# Fitting an antibody to the toxin RelE

How can one binder satisfy a surface that is both oily and charged? This site on the addiction module toxin RelE mixes aromatic rings and exposed loop backbone with lysine and arginine. Covering the rings calls for nonpolar side chains, while any polar group buried along the way needs a partner.

Target sequence: MYKVYRTETFDRRFRKLSNEEQKQIELIEQQLKINPFVGKPLGYKFFREKKIKGKRLYYLVYENIVLVLLVGLSDKKDQQATINLIKNRIPEYYDAVKKAIKED

Starting antibody Fv: VH: EVQLVQSGAEVKKPGSSVKVSCKASGYTFTTYGINWVRQAPGQGLEWMGEIIPLFDFTFYAQKFQGRVTITADKSTSTAYMELSSLRSEDTAVYYCARTPISSEKFGVLDYWGQGTTVTVSS VL: DIQMTQSPSSLSASVGDRVTITCRISENIYDELAWYQQKPGKAPKLLIYAADKLEDGVPSRFSGSGSGTDFTLTISSLQPEDFATYYCQHRYDGILTFGQGTKLEIK

Backbone model:
Amino acid sequence: MYKVYRTETFDRRFRKLSNEEQKQIELIEQQLKINPFVGKPLGYKFFREKKIKGKRLYYLVYENIVLVLLVGLSDKKDQQATINLIKNRIPEYYDAVKKAIKED
Amino acid sequence: EVQLVQSGAEVKKPGSSVKVSCKASGYTFTTYGINWVRQAPGQGLEWMGEIIPLFDFTFYAQKFQGRVTITADKSTSTAYMELSSLRSEDTAVYYCARTPISSEKFGVLDYWGQGTTVTVSS
Amino acid sequence: DIQMTQSPSSLSASVGDRVTITCRISENIYDELAWYQQKPGKAPKLLIYAADKLEDGVPSRFSGSGSGTDFTLTISSLQPEDFATYYCQHRYDGILTFGQGTKLEIK
Repeated sequence: MYKVYRTETFDRRFRKLSNEEQKQIELIEQQLKINPFVGKPLGYKFFREKKIKGKRLYYLVYENIVLVLLVGLSDKKDQQATINLIKNRIPEYYDAVKKAIKED
Repeated sequence: EVQLVQSGAEVKKPGSSVKVSCKASGYTFTTYGINWVRQAPGQGLEWMGEIIPLFDFTFYAQKFQGRVTITADKSTSTAYMELSSLRSEDTAVYYCARTPISSEKFGVLDYWGQGTTVTVSS
Repeated sequence: DIQMTQSPSSLSASVGDRVTITCRISENIYDELAWYQQKPGKAPKLLIYAADKLEDGVPSRFSGSGSGTDFTLTISSLQPEDFATYYCQHRYDGILTFGQGTKLEIK
């Protein structure tokens, strides 16, 4: 099973979502523990999106360490900008993942 | 200055294997993918596979699955592509090419090696 | 399976002409399309990345446009050195695919 973590930025966004949206994301997290490749790929196999009510959830899959990192949410109009932001931060996300493993 | 320098031309018999090297310099080797792309005479570009050394991820085109092995040596900043069970149809120029895994150039081939001609003949 | 169609397969034009080459993808790939130029006997060269961004050192007569499924490479005023074959490229689920190529002949 994959461990599913959130970035600090993602978790702050999550806490401000409606209860319904939070439940949808929690269901997705359980799904990703079993099969992280259920989302649509965004170029590479390791960068993926899932549709939730009116929004897109973005995540990274680190097969080498059996870990998923939730990195972003966007509305429909902000999809490309959010995707581009994530692409520019992939080294920082990997550093965060390595730190999270040490704490675990 | 980014450079990808490939090993020299090879002449091979059918049924044998070839291993082409690609030595990278001028950048942090582990944080970029190395792709292998071939081109048969008069034909288009054909992607074979990729290695991303940072994650130790490899990807192969389905056509080459089982015949191609792509590896990297981080200590020498060198990637290798080995193609087995060679046939005359494998006669081509083989290129290595670098992919950023971060930036707006995510997933593209921004620097290419000079190419290695492999000729398969009896 | 992702289908990619590049057209035309070949094209003749005169110096100074405006030339367009198209690439159509069967899935929405956002802006994740690149264009390459290859001259005979040489490795391909990146022209355009992220659909419309010009690689450093590429002349400004080259431009890219499109998003989603339909993409275009434009050469606004064709020069003699633009004789080459052009390829679009995308990546989906880790698999990299090139278009079939467009051979551009001058004259």

Every structure here, and every gain, loss or lack of change, is a computational estimate rather than a measurement. Numbering is sequential along each chain. Antibody residues are labelled VH or VL, and unlabelled residues belong to RelE. Each mutant is compared with the parent, the best design so far.

## The light chain near G43 and K87

Q: What does VL R91→K do in CDR-L3?

A: It is predicted to weaken binding. Lysine keeps the positive charge and lies against G43 and Y44 as arginine does. VH F57 loses touch with Y62, but the contacts offer no clear explanation.

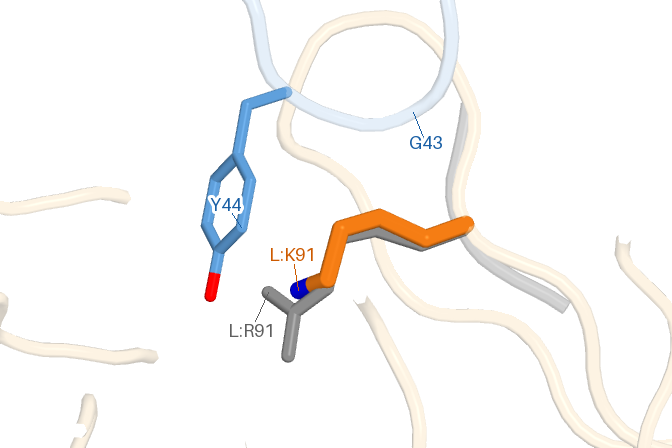
VL R91→K beside G43 and Y44, with the old side chain gray, the new one orange and target residues blue. Each close-up shows one of several predicted models, with close polar atoms joined by dashes; some don't hold up in repeat predictions, and the text doesn't count them.

Q: How does VL E32→W fare in CDR-L1?

A: The swap is predicted to be harmless. A salt bridge with K87 gives way to packing against L42, G43 and I83, while VH I101 leaves Y44. Gains and losses may cancel, and the parent stays.

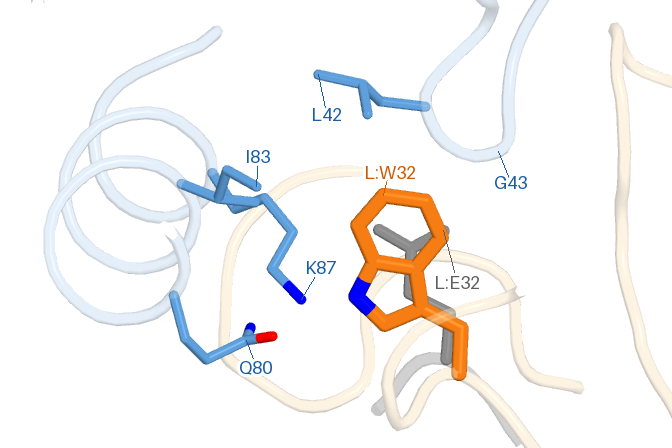
VL E32→W with L42, G43, I83 and K87.

## Around Y44 and P91

Q: What happens with VH S102→G/VH F106→G/VL G94→A?

A: This mutant is a far poorer predicted binder, with no reliable pose. In the parent, VH S102 meets P91, VH F106 contacts Y44, F47, K87 and I90, and VL G94 hydrogen-bonds to G43, backbone to backbone. Removing the ring plausibly leaves a cavity, though no swap is isolated.

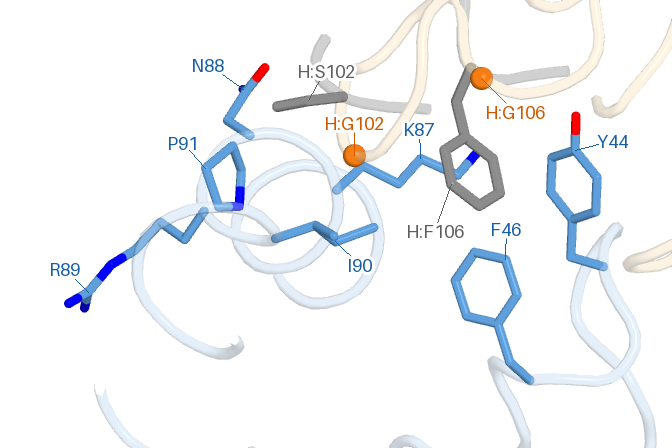
VH F106→G/VH S102→G overlaid on the parent's pose, near Y44, K87, I90 and P91.

Q: And VH E50→Q, in CDR-H2?

A: It is expected to reduce affinity sharply, and the model cannot settle on a complex. The glutamate touches Y44 and hydrogen-bonds to it. Glutamine is similar in size, so charge or hydrogen-bonding pattern may matter here.

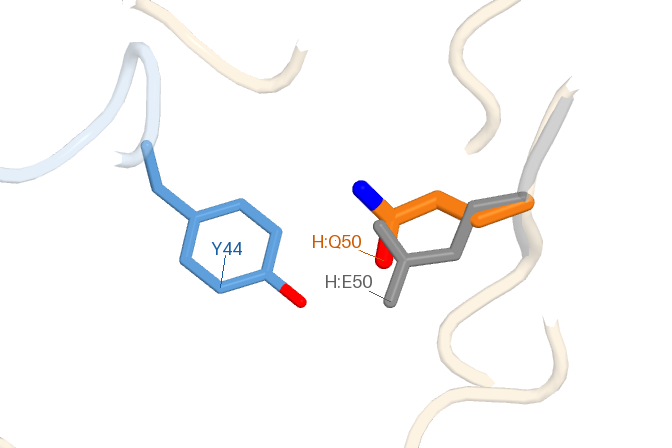
VH E50→Q overlaid on the parent's pose, beside Y44.

Q: What follows from VH L54→R/VH I101→S/VH S102→D?

A: The mutant is predicted to bind much more weakly, its placement uncertain. The original residues rest on Y94, Y44 and P91, respectively. Charged or polar groups probably suit these ring surfaces poorly, but their separate effects are unknown.

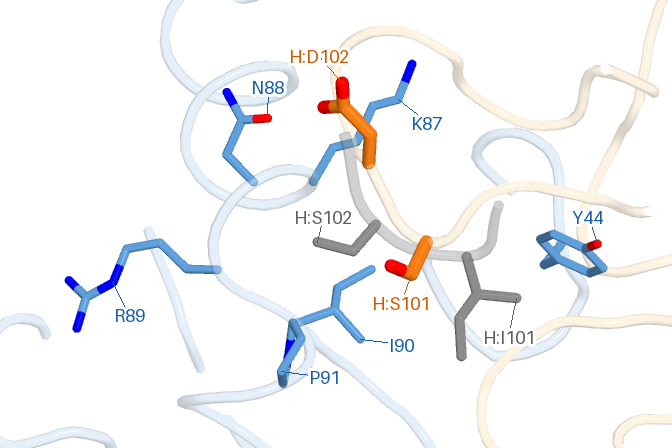
VH S102→D/VH I101→S overlaid on the parent's pose, near Y44 and P91.

## The loop at P41

Q: What does VL Y92→M do in CDR-L3?

A: It is predicted to be very harmful, leaving no dependable pose. The tyrosine lies against P41. Methionine is hydrophobic but flexible, and may be a poor substitute for a flat ring against proline.

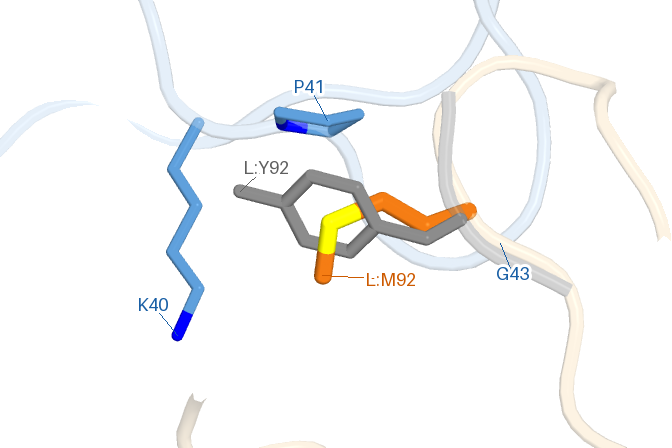
VL Y92→M with K40, P41 and G43.

Q: How about VL Y92→Q?

A: This too is predicted to weaken binding greatly, with no trustworthy complex. Glutamine offers hydrogen bonds but no ring to cover P41. Together, the two replacements suggest that tyrosine's shape matters.

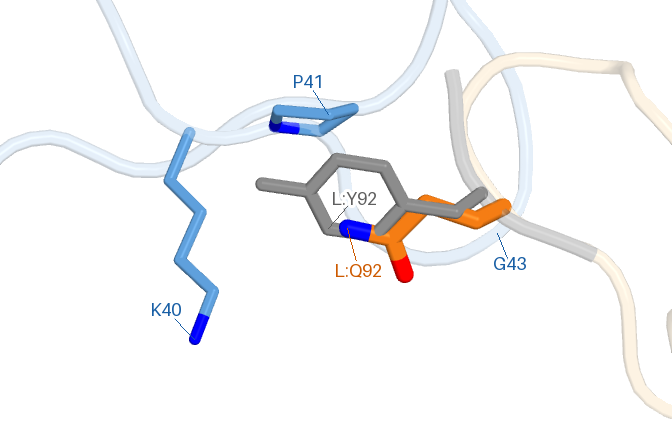
VL Y92→Q with K40, P41 and G43.

Q: What comes of VL Y30→G/VL Y92→F/VL D93→T?

A: Predicted binding is far weaker, and the pose is unresolved. In the parent, VL Y30 packs against L42, E49 and I83 and hydrogen-bonds to E49 and Q79. VL D93 touches P41, bonds to the G43 backbone and forms a salt bridge with R48. With both side chains gone, phenylalanine at VL 92 cannot be judged.

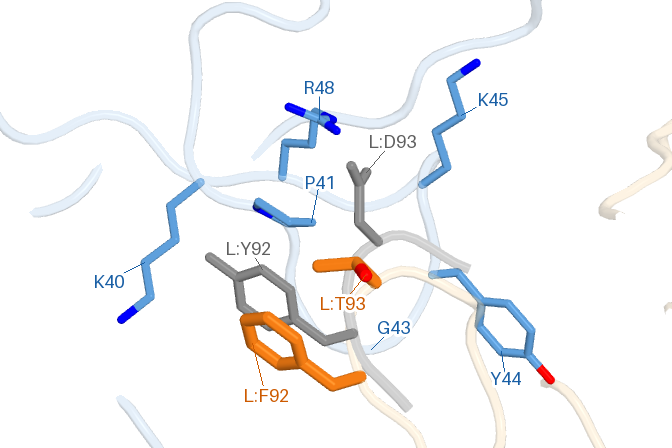
VL D93→T/VL Y92→F near P41, G43 and R48.

## The aromatic residues Y44, F46, Y62 and Y94

Q: What is the effect of VH F57→L in CDR-H2?

A: Predicted affinity is about the same, so the parent stays. Phenylalanine reaches F46, Y62 and N64, whereas leucine keeps only F46, and VH I101 slips off Y44. Nonpolar cover for F46 may be enough.

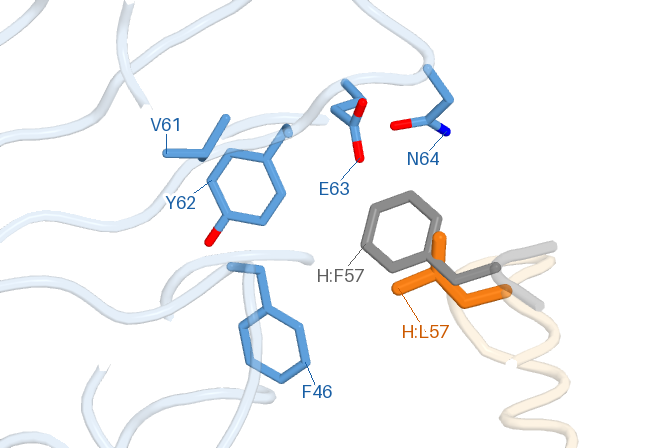
VH F57→L with F46, Y62 and N64.

Q: What about VH F57→E/VL E32→Q/VL R91→K?

A: The combination is expected to reduce affinity severely and yields no reliable pose. It puts an acid where a ring covers F46, removes the charge paired with K87 and repeats the lysine swap beside Y44. The acid is a plausible culprit, but is never tested alone.

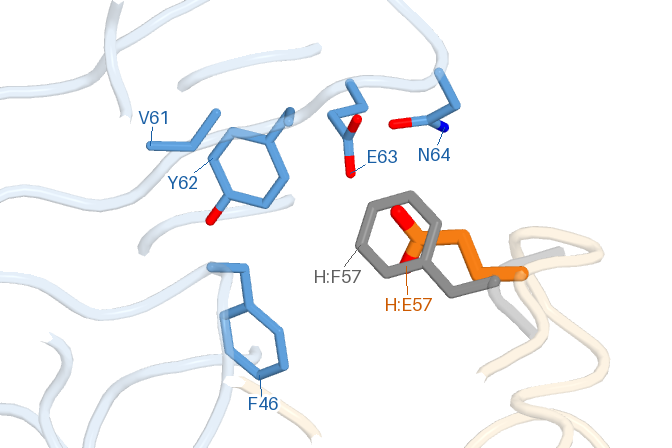
VH F57→E overlaid on the parent's pose, near F46, Y62 and N64.

Q: How does VH I101→N fare in CDR-H3?

A: It is a much poorer predicted binder, with no settled placement. Isoleucine leans on Y44, yet earlier mutants lose that contact harmlessly. The trouble may therefore be the polar amide itself, or a change in loop shape.

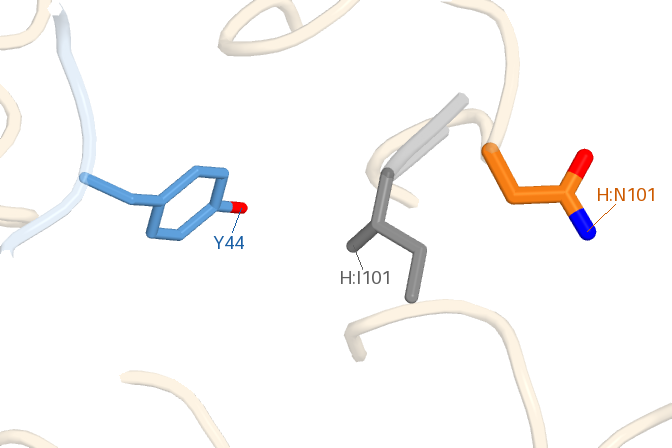
VH I101→N overlaid on the parent's pose, beside Y44.

Q: What happens with VH L54→H/VH F55→I/VL R91→S?

A: These swaps are predicted to be very harmful together, and the complex is uncertain. In the parent, VH L54 touches Y94, VH F55 spans F46, Y62 and Y94, and VL R91 lines G43 and Y44. Smaller or more polar replacements may cover these surfaces poorly, though the blame cannot be divided.

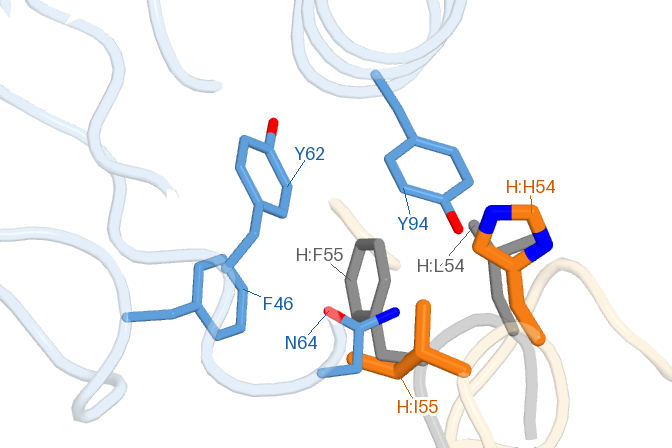
VH F55→I/VH L54→H overlaid on the parent's pose, near F46, Y62 and Y94.

## From L42 across to K87

Q: What does VL E32→L do?

A: It is predicted to strengthen binding and becomes the parent. Leucine gives up the K87 salt bridge and settles against L42. Elsewhere, VH S102 gains a hydrogen bond to the N88 backbone, and VH F57 leaves Y62. Given the neutral tryptophan result, this spot seems to accept nonpolar groups and prefer a compact one.

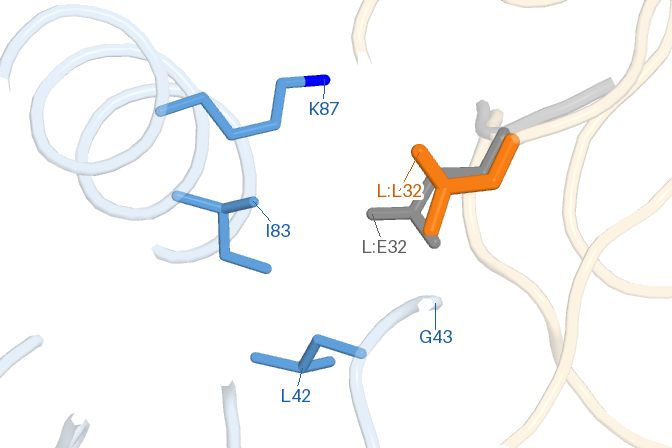
VL E32→L with L42, G43, I83 and K87.

Q: What comes of VH T99→A/VH S103→G/VH G107→I in CDR-H3?

A: The mutant is predicted to bind more tightly, and all three swaps carry forward. VH 99 only grazes Y44, before and after. VH S103 merely brushes K87 and N88, but glycine forms a backbone-to-backbone hydrogen bond with K87. VH I107 packs against G43 and Y44, which its glycine predecessor scarcely reaches. Meanwhile, VH F59 shifts from Y44 to K45, and VH S102 loses hydrogen bonds to the K87 and N88 backbones. Fuller packing and a more pliable loop may both help, but the credit belongs to the set.

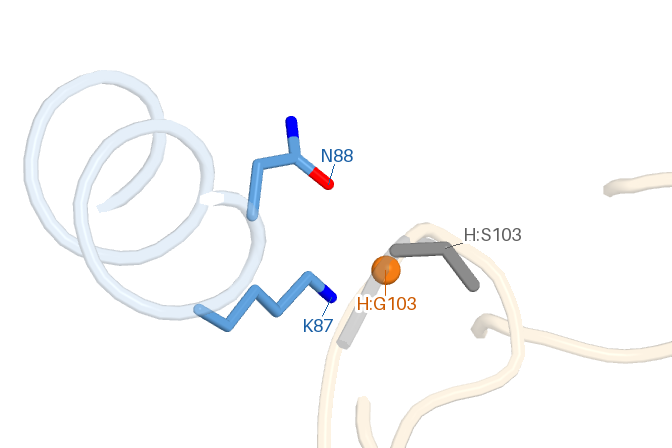
VH S103→G beside K87 and N88.

Q: What does VL R91→K do in this parent?

A: Here it is expected to enhance affinity, and it is kept. Lysine again lies against G43 and Y44, but the VH P100 backbone now hydrogen-bonds to Y44, while VH E50 loses contact with it. Since the same swap is unfavorable in the starting design, its value probably depends on the remodelled surroundings.

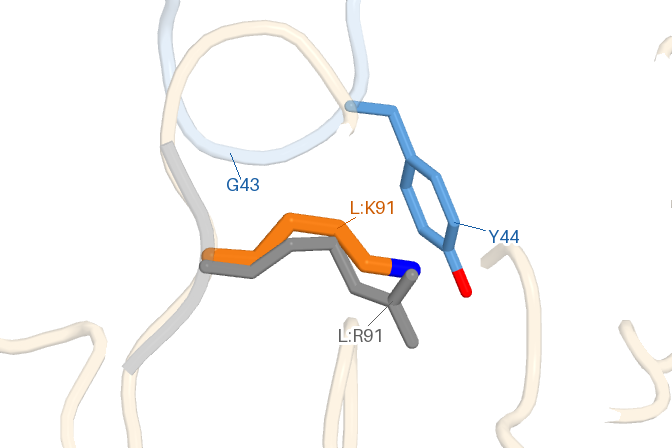
VL R91→K with G43 and Y44.

## The rim near P91

Q: How does VH S102→P fare?

A: It is predicted to bind much more weakly. Serine rests on P91, whereas proline only skims K87, and VH L54 meets P91 instead. The VH P100 bond to Y44 disappears, as do the contacts of VH F57 with E63 and VH F59 with K45. Proline's constrained backbone may distort CDR-H3.

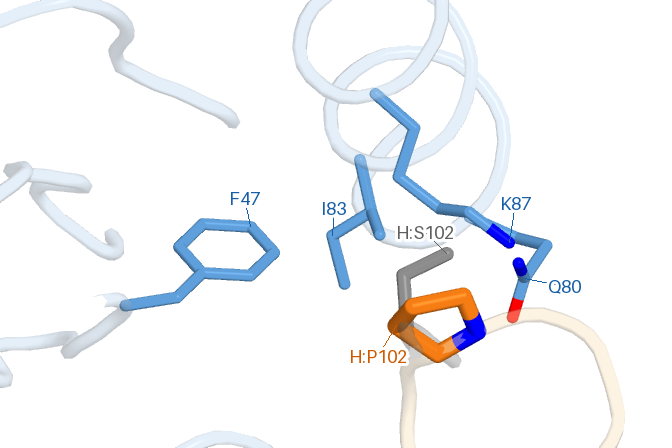
VH S102→P near I83 and K87, with the parent overlaid on the mutant's pose.

Q: And VH T31→L, in CDR-H1?

A: Predicted binding is essentially unchanged, so the swap is not kept. Threonine has no steady target contact, while leucine reaches P91. An extra touch at the rim apparently adds little.

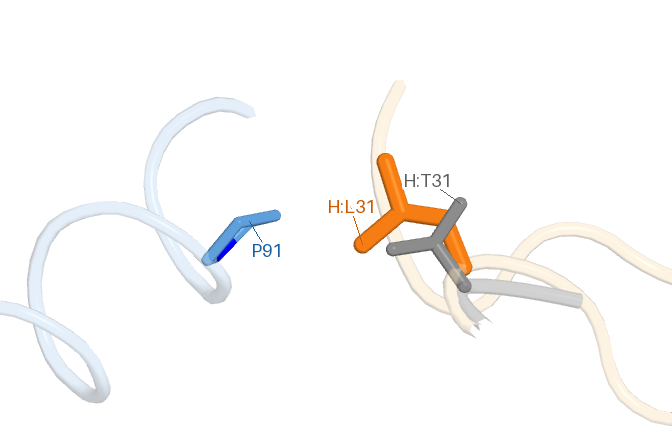
VH T31→L beside P91.

## What RelE asks of a binder

The best design carries VH T99→A/VH S103→G/VH G107→I/VL E32→L/VL R91→K. It is a far better predicted binder than the start, with a confidently modelled interface.

Final antibody Fv: VH: EVQLVQSGAEVKKPGSSVKVSCKASGYTFTTYGINWVRQAPGQGLEWMGEIIPLFDFTFYAQKFQGRVTITADKSTSTAYMELSSLRSEDTAVYYCARAPISGEKFIVLDYWGQGTTVTVSS VL: DIQMTQSPSSLSASVGDRVTITCRISENIYDLLAWYQQKPGKAPKLLIYAADKLEDGVPSRFSGSGSGTDFTLTISSLQPEDFATYYCQHKYDGILTFGQGTKLEIK

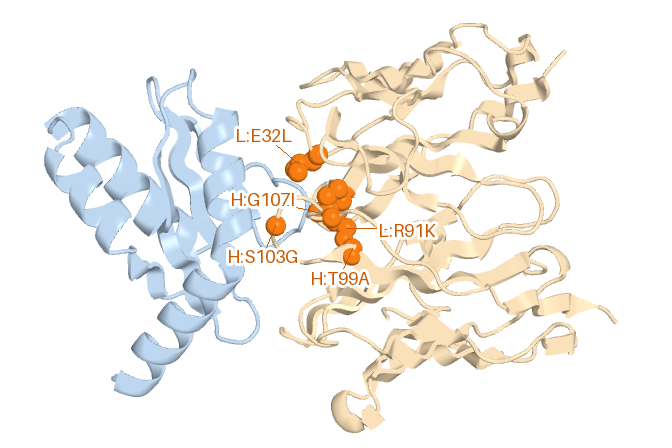
The final complex, with RelE pale blue, the antibody pale orange and side chains that differ from the start as orange spheres.

The predictions favor nonpolar cover around Y44, supplied by VH I52, I101, F106 and I107, with backbone hydrogen bonds to G43, Y44 and K87. They favor tyrosine at VL 92 against P41 and leucine at VL 32 against L42. VH L54, F55 and F57 cover the patch of F46, Y62 and Y94, with leucine tolerated at VH 57.

Polar anchors persist where partners exist: VL Y30 with E49 and Q79, VL D31 with Q80 and K87, and VL D93 with R48. These positions, like VH L54, F55 and F106, are never changed alone, so their individual importance is inferred. Lysine at VL 91 is favored only in the remodelled setting.

The predictions argue against glutamine at VH 50 in the starting design, asparagine at VH 101, proline at VH 102, methionine or glutamine at VL 92, and combinations that shrink or add charge to the side chains covering RelE's rings.